Engineer: What surface does this minibinder cover? The target is a PAS domain-containing protein from Actinomycetota, possibly just one domain of it.

Target: MERRRCQQADRSPAAVLRQLPATVVLDRLPIPVLGIGPNGSVEFANAALCAMLGYCPEAIQKLRREQIFRSGRADQSAFEFLRARGDQLVTLTHAQGYDVRARMSKSALLRHDDAIVLVTFSELTDLLWCHDQQ

Starting binder: SLLAAYMMENEMYAELAKFIWVVAEGPTLEEFEKFMKKHSPKMREEFGKILGEEIIEEFIKEAKPEHKEILKEFLEEVKKAKNN

Analyst: It covers a largely hydrophobic patch of helix and strand, the neighbouring loops, and the target's C-terminal helix. The binder's long first helix supplies most of the contacts. Every structure and binding effect here is computed, not measured. Each mutant is compared with the template, meaning the best design so far.

Engineer: If you tried Y13W+A14M+P27W in the binder, what would you anticipate for binding?

Analyst: A large predicted decline, with no reliable bound structure. In the template, Y13 rests against target L29, P30 and I31, and A14 against target T120. Larger side chains may crowd those sites, but the changes can't be separated.

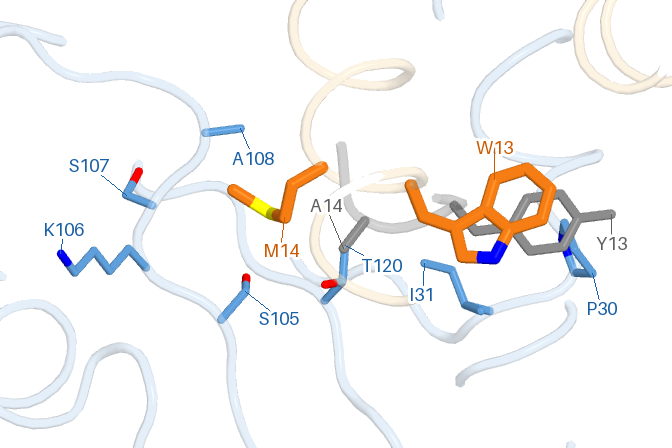
Binder A14M and Y13W near target P30, I31 and T120, with old side chains gray, new ones orange and target residues blue. These views use one predicted model apiece and draw its polar contacts as dashes; only those that persist from model to model count as bonds in the text.

Engineer: Describe the change in predicted affinity from L16I+A17Y+K18R+E25R.

Analyst: It falls sharply, and the binder's placement becomes uncertain. Little A17 grazes target L26, L29, L118 and T120, where tyrosine may not fit. E25R also turns a salt bridge with target R111 into a possible repulsion.

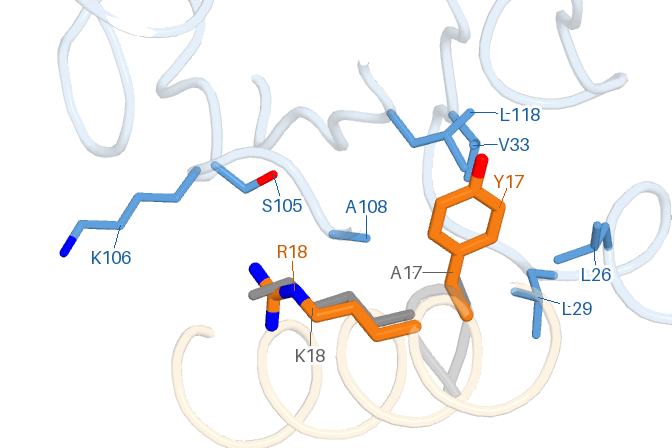
Binder A17Y and K18R near target L26, L29, A108 and L118.

Engineer: Could S1Q+Y13H+A24I cost the binder some grip?

Analyst: Yes, the predicted grip loosens. Q1 lacks the serine's hydrogen bond to target Q134, and the smaller H13 keeps target P30 and I31 but loses L29. I24 reaches target L17 and A22, apparently without compensating.

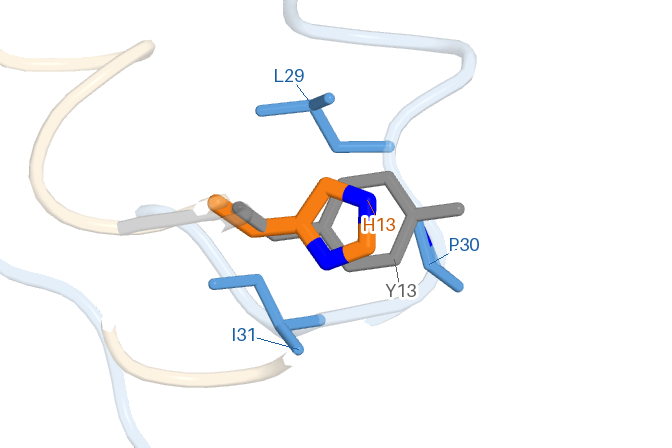
Binder Y13H beside target L29, P30 and I31.

Engineer: What would you expect from L2M+A17D+A24S?

Analyst: A steep decline in predicted binding, with no dependable docking. The template's L2 lies against target W129, C130 and Q133, but I suspect A17D more: it would bury a charge among the target's leucines.

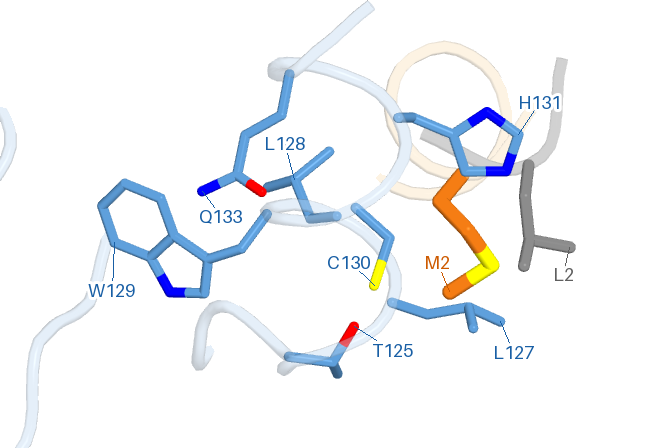
Binder L2M near target W129, C130 and Q133.

Engineer: How does predicted affinity respond to Y13L+I20L+V22T?

Analyst: It drops a long way, leaving no trustworthy complex. Position 13 loses its ring, and leucine branches differently from I20, which nestles against target A22, V25 and L26. Shape may matter as much as hydrophobicity here.

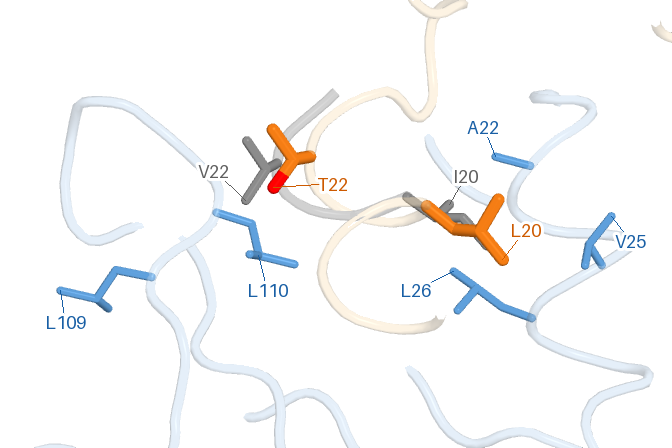
Binder I20L and V22T near target A22, V25, L26 and L110.

Engineer: Could L2M+Y13V+I55F weaken the hold?

Analyst: Yes, severely in the prediction, and no clear binding mode emerges. Valine may be too short to replace Y13, and phenylalanine too bulky where I55, on the fourth helix, meets target P21 and V25.

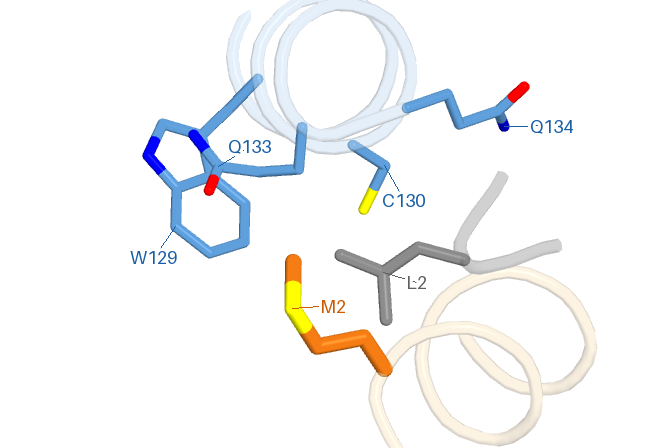
Binder L2M, laid onto the template's pose, near target W129, C130 and Q133.

Engineer: What do you anticipate with L2W+W21I+E58V?

Analyst: A predicted decline. W21 spans target P13, L17, L109, I116 and L118, while the smaller isoleucine misses P13 and I116. W2 retains only target C130, and binder S1 lets go of target Q134. V58 still meets target P21.

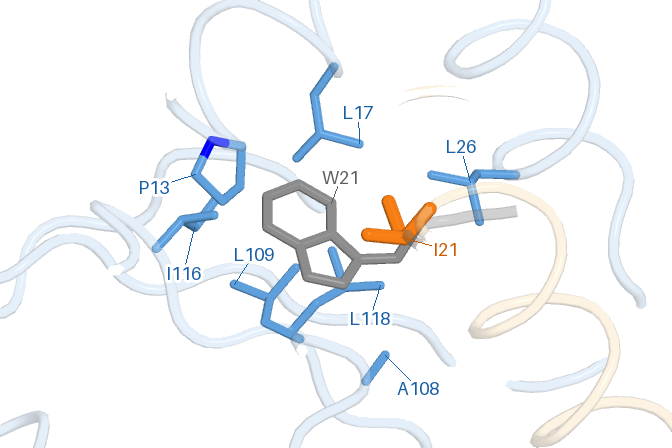
Binder W21I among target P13, L17, L109, I116 and L118.

Engineer: Describe the predicted affinity after Y13M+I20F+E31D+E62Q.

Analyst: It falls heavily, and the docking is unresolved. The Y13 ring is gone, position 20 gets bulkier, and the shorter aspartate may not sustain E31's salt bridge to target R111. Any of these could contribute.

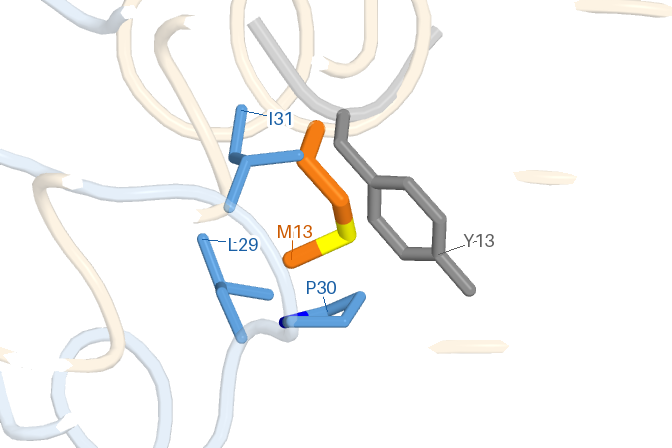
Binder Y13M, laid onto the template's pose, beside target L29, P30 and I31.

Engineer: Might N10Q+K18P+K49E cost some grip?

Analyst: Yes, the modelled grip loosens greatly, with no convincing placement. N10 hydrogen-bonds to target S122, and K18 leans on target A108. Proline is the likeliest cause, since it tends to break a helix, here the main binding one.

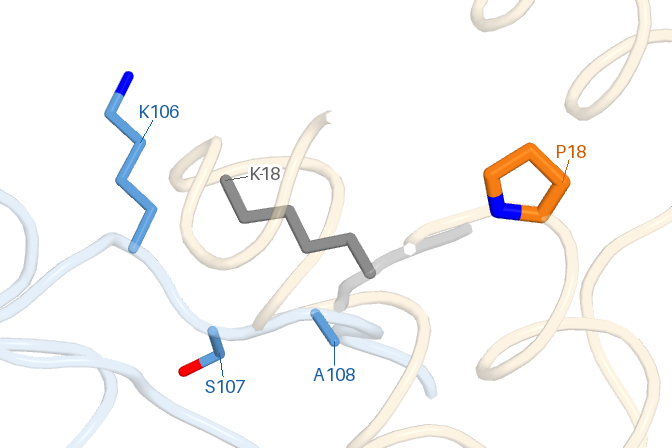
Binder K18P, laid onto the template's pose, near target K106, S107 and A108.

Engineer: If you tried A14E+K18E+E31L, what would follow?

Analyst: A large decline in predicted binding, without a credible complex. Negative charges arrive at the positions facing target T120 and A108, and leucine cannot form E31's salt bridge with target R111.

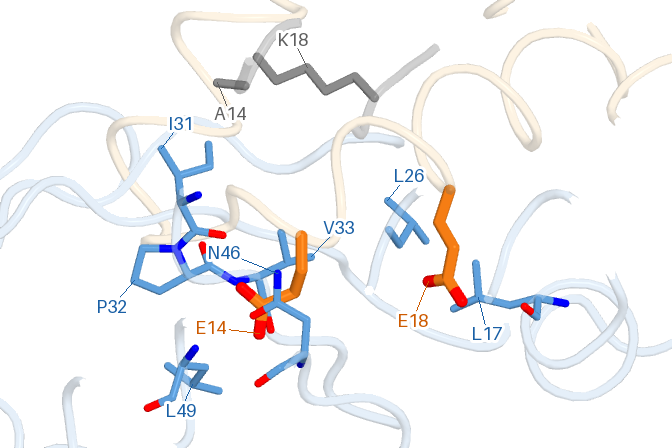
Binder A14E and K18E, laid onto the template's pose, with target L26, I31, P32 and V33.

Engineer: Where does L3W+K18L+W21I take predicted affinity?

Analyst: Far down, with the bound arrangement in doubt. Besides losing the W21 ring, the binder loses K18's charge and gains bulk where L3 meets target C130 and H131. The earlier W21I mutant still docks, so that change alone probably isn't the whole explanation.

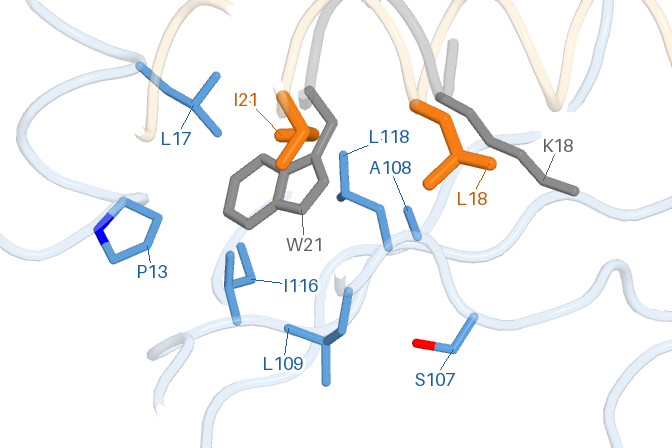
Binder W21I and K18L near target L17, A108, I116 and L118.

Engineer: Could A14T+I20V+I55M loosen the grip?

Analyst: No, the predicted grip tightens, and this becomes the template. T14 keeps its contact with target T120 and adds a hydrogen bond, as a small hydroxyl side chain can. V20 and M55 keep their predecessors' partners, and binder F59 gains target V25. Binder S1 loses target Q134, and Y13 loses target L29. The new hydrogen bond may help, but no change is isolated.

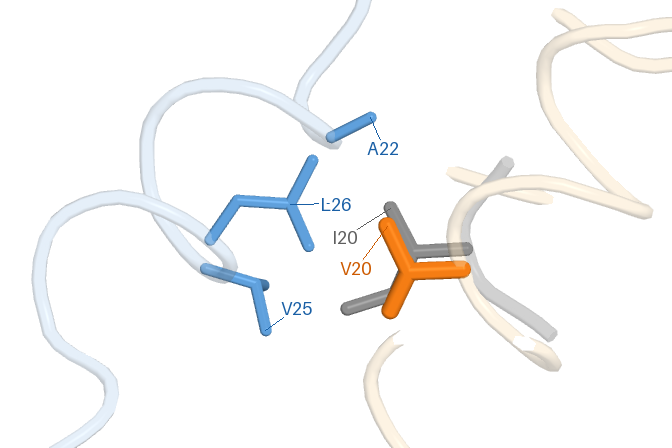
Binder I20V against target A22, V25 and L26.

Engineer: What would you expect of Y6H+A17M+T28S+E62L?

Analyst: A decline in predicted binding. Yet M17 engages target L26, L118, V119 and T120, H6 meets target C130, and L62 reaches target V16. These added contacts don't explain the result, though methionine might be crowding a site better suited to alanine.

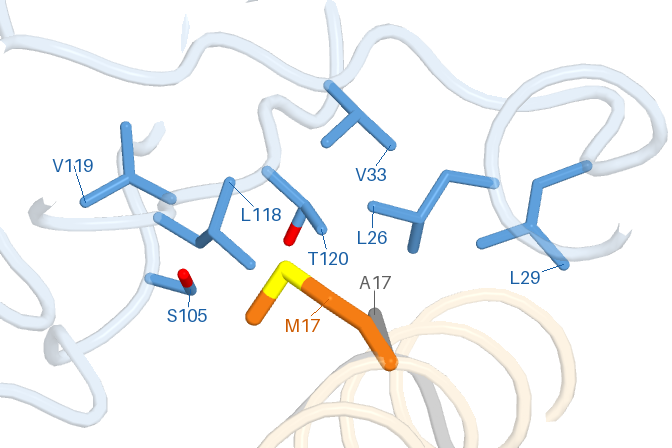
Binder A17M among target L26, L118, V119 and T120.

Engineer: Describe what V20I+V22I+P27Q does to predicted affinity.

Analyst: It falls. I20 touches the same target residues as valine, I22 gains target L110, and Q27 hydrogen-bonds to target D114. The contacts offer no explanation; perhaps the binder's loop benefits from proline's rigidity.

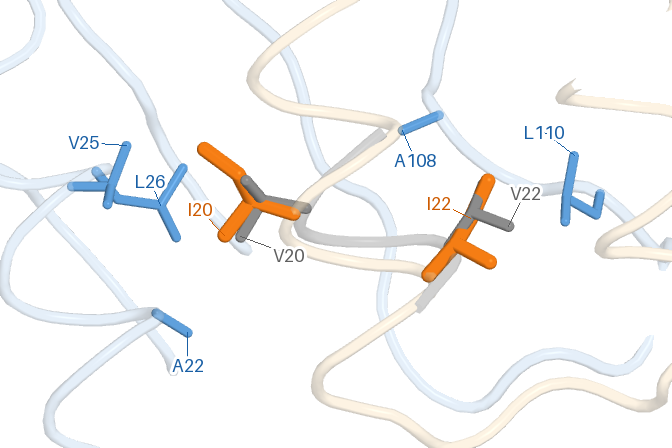
Binder V20I and V22I near target A22, V25, L26 and L110.

Engineer: Could L3V+P27I+M55L cost the binder its hold?

Analyst: Yes, the computed hold weakens greatly. M55 lies against target P21 and V25, whereas L55 shifts to target V24 and R28, possibly uncovering that hydrophobic spot. V3 meets target H131, and I27 removes the proline without finding a partner.

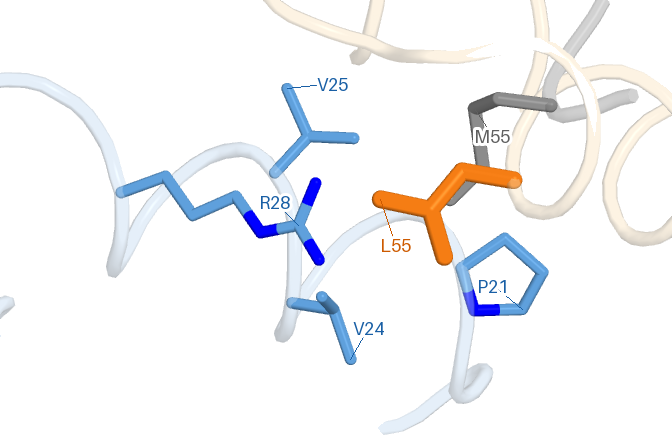
Binder M55L near target P21, V24, V25 and R28.

Engineer: What would you anticipate from L2N+N10Q+E25Q+I50V?

Analyst: A predicted improvement, making this the new template. Q10 keeps the hydrogen bond to target S122 and fits more closely against it. Neutral Q25 removes a negative charge near target D114, plausibly easing repulsion. N2 only brushes the target and V50 has no lasting contact, while binder Y13 regains target L29 and E62 gains target P21. The credit is shared, but N10Q evidently can be tolerated.

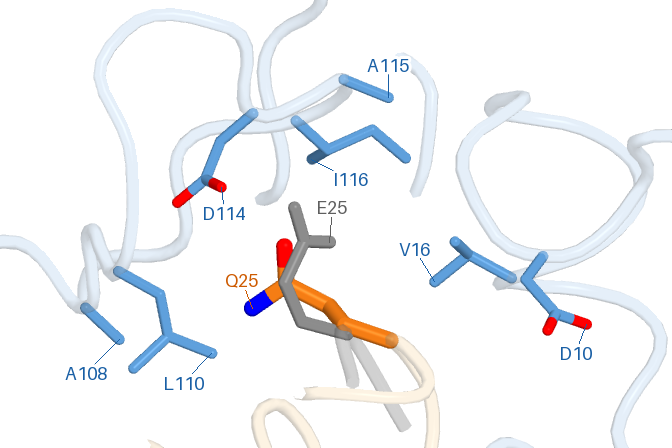
Binder E25Q near target V16, L110 and D114.

Engineer: How does predicted affinity change with L3Y+Y13L+W21N+P27W?

Analyst: It falls steeply. W21 now covers target V16, A108, I116 and L118, and the small, polar asparagine keeps only L118. L13 loses target L29. Y3 adds target Q134 and W27 trades target L110 for R111, seemingly poor substitutes for the central aromatic contacts.

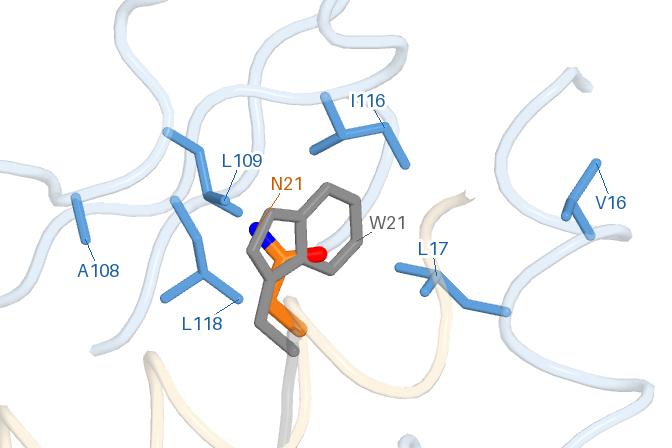
Binder W21N among target V16, A108, I116 and L118.

Engineer: Could E15S+E58Q+H67N reduce the grip?

Analyst: Yes, drastically in the prediction, with no settled binding position. Of these, only E58 steadily touches the target, at P21, so contacts explain little. The binder's own fold might be affected.

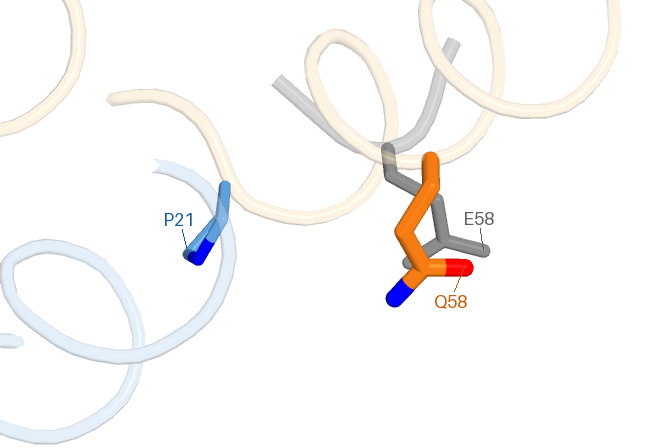
Binder E58Q beside target P21.

Engineer: If you tried N2F+L3M+A17E+A24N, what would you expect?

Analyst: A large predicted decline, and no reliable complex. L3M alters the contact with target C130 and H131, but A17E seems more suspect: like aspartate, it puts a charge beside target L26, L29 and L118.

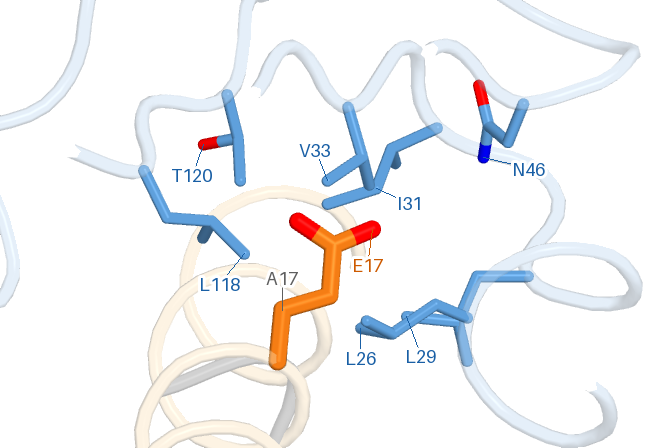
Binder A17E, laid onto the template's pose, near target L26, L29, L118 and T120.

Engineer: Which design comes out best overall?

Analyst: The one carrying L2N+N10Q+A14T+I20V+E25Q+I50V+I55M. Its predicted binding is far better than the starting binder's, and its interface is modelled with confidence.

Best design: SNLAAYMMEQEMYTELAKFVWVVAQGPTLEEFEKFMKKHSPKMREEFGKVLGEEMIEEFIKEAKPEHKEILKEFLEEVKKAKNN

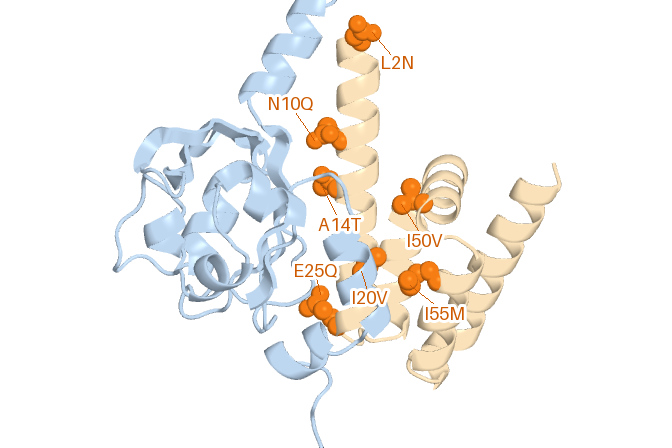
The final complex, with the target pale blue, the binder pale orange and side chains that differ from the start as orange spheres.

Engineer: So what does this target want from a binder?

Analyst: The predictions favor a first helix with aromatics at Y13, against target L29, P30 and I31, and at W21, against target V16, A108, I116 and L118. Between them they favor a tiny A17 and a compact V20. Binder L51, M55 and F59 add hydrophobic cover around target V25, while L3 and Y6 lie along the target's C-terminal helix.

Among polar contacts, they favor Q10 and T14 hydrogen-bonding to target S122 and T120, K18 reaching the backbone of target K106, E31 pairing with target R111, and a neutral position 25 near target D114.

They disfavor bulk or charge at binder position 17, replacing Y13, W21, K18 or P27, and proline within the first helix. Since every mutant combines changes, each preference is an inference, and extra contacts alone don't ensure better predicted binding.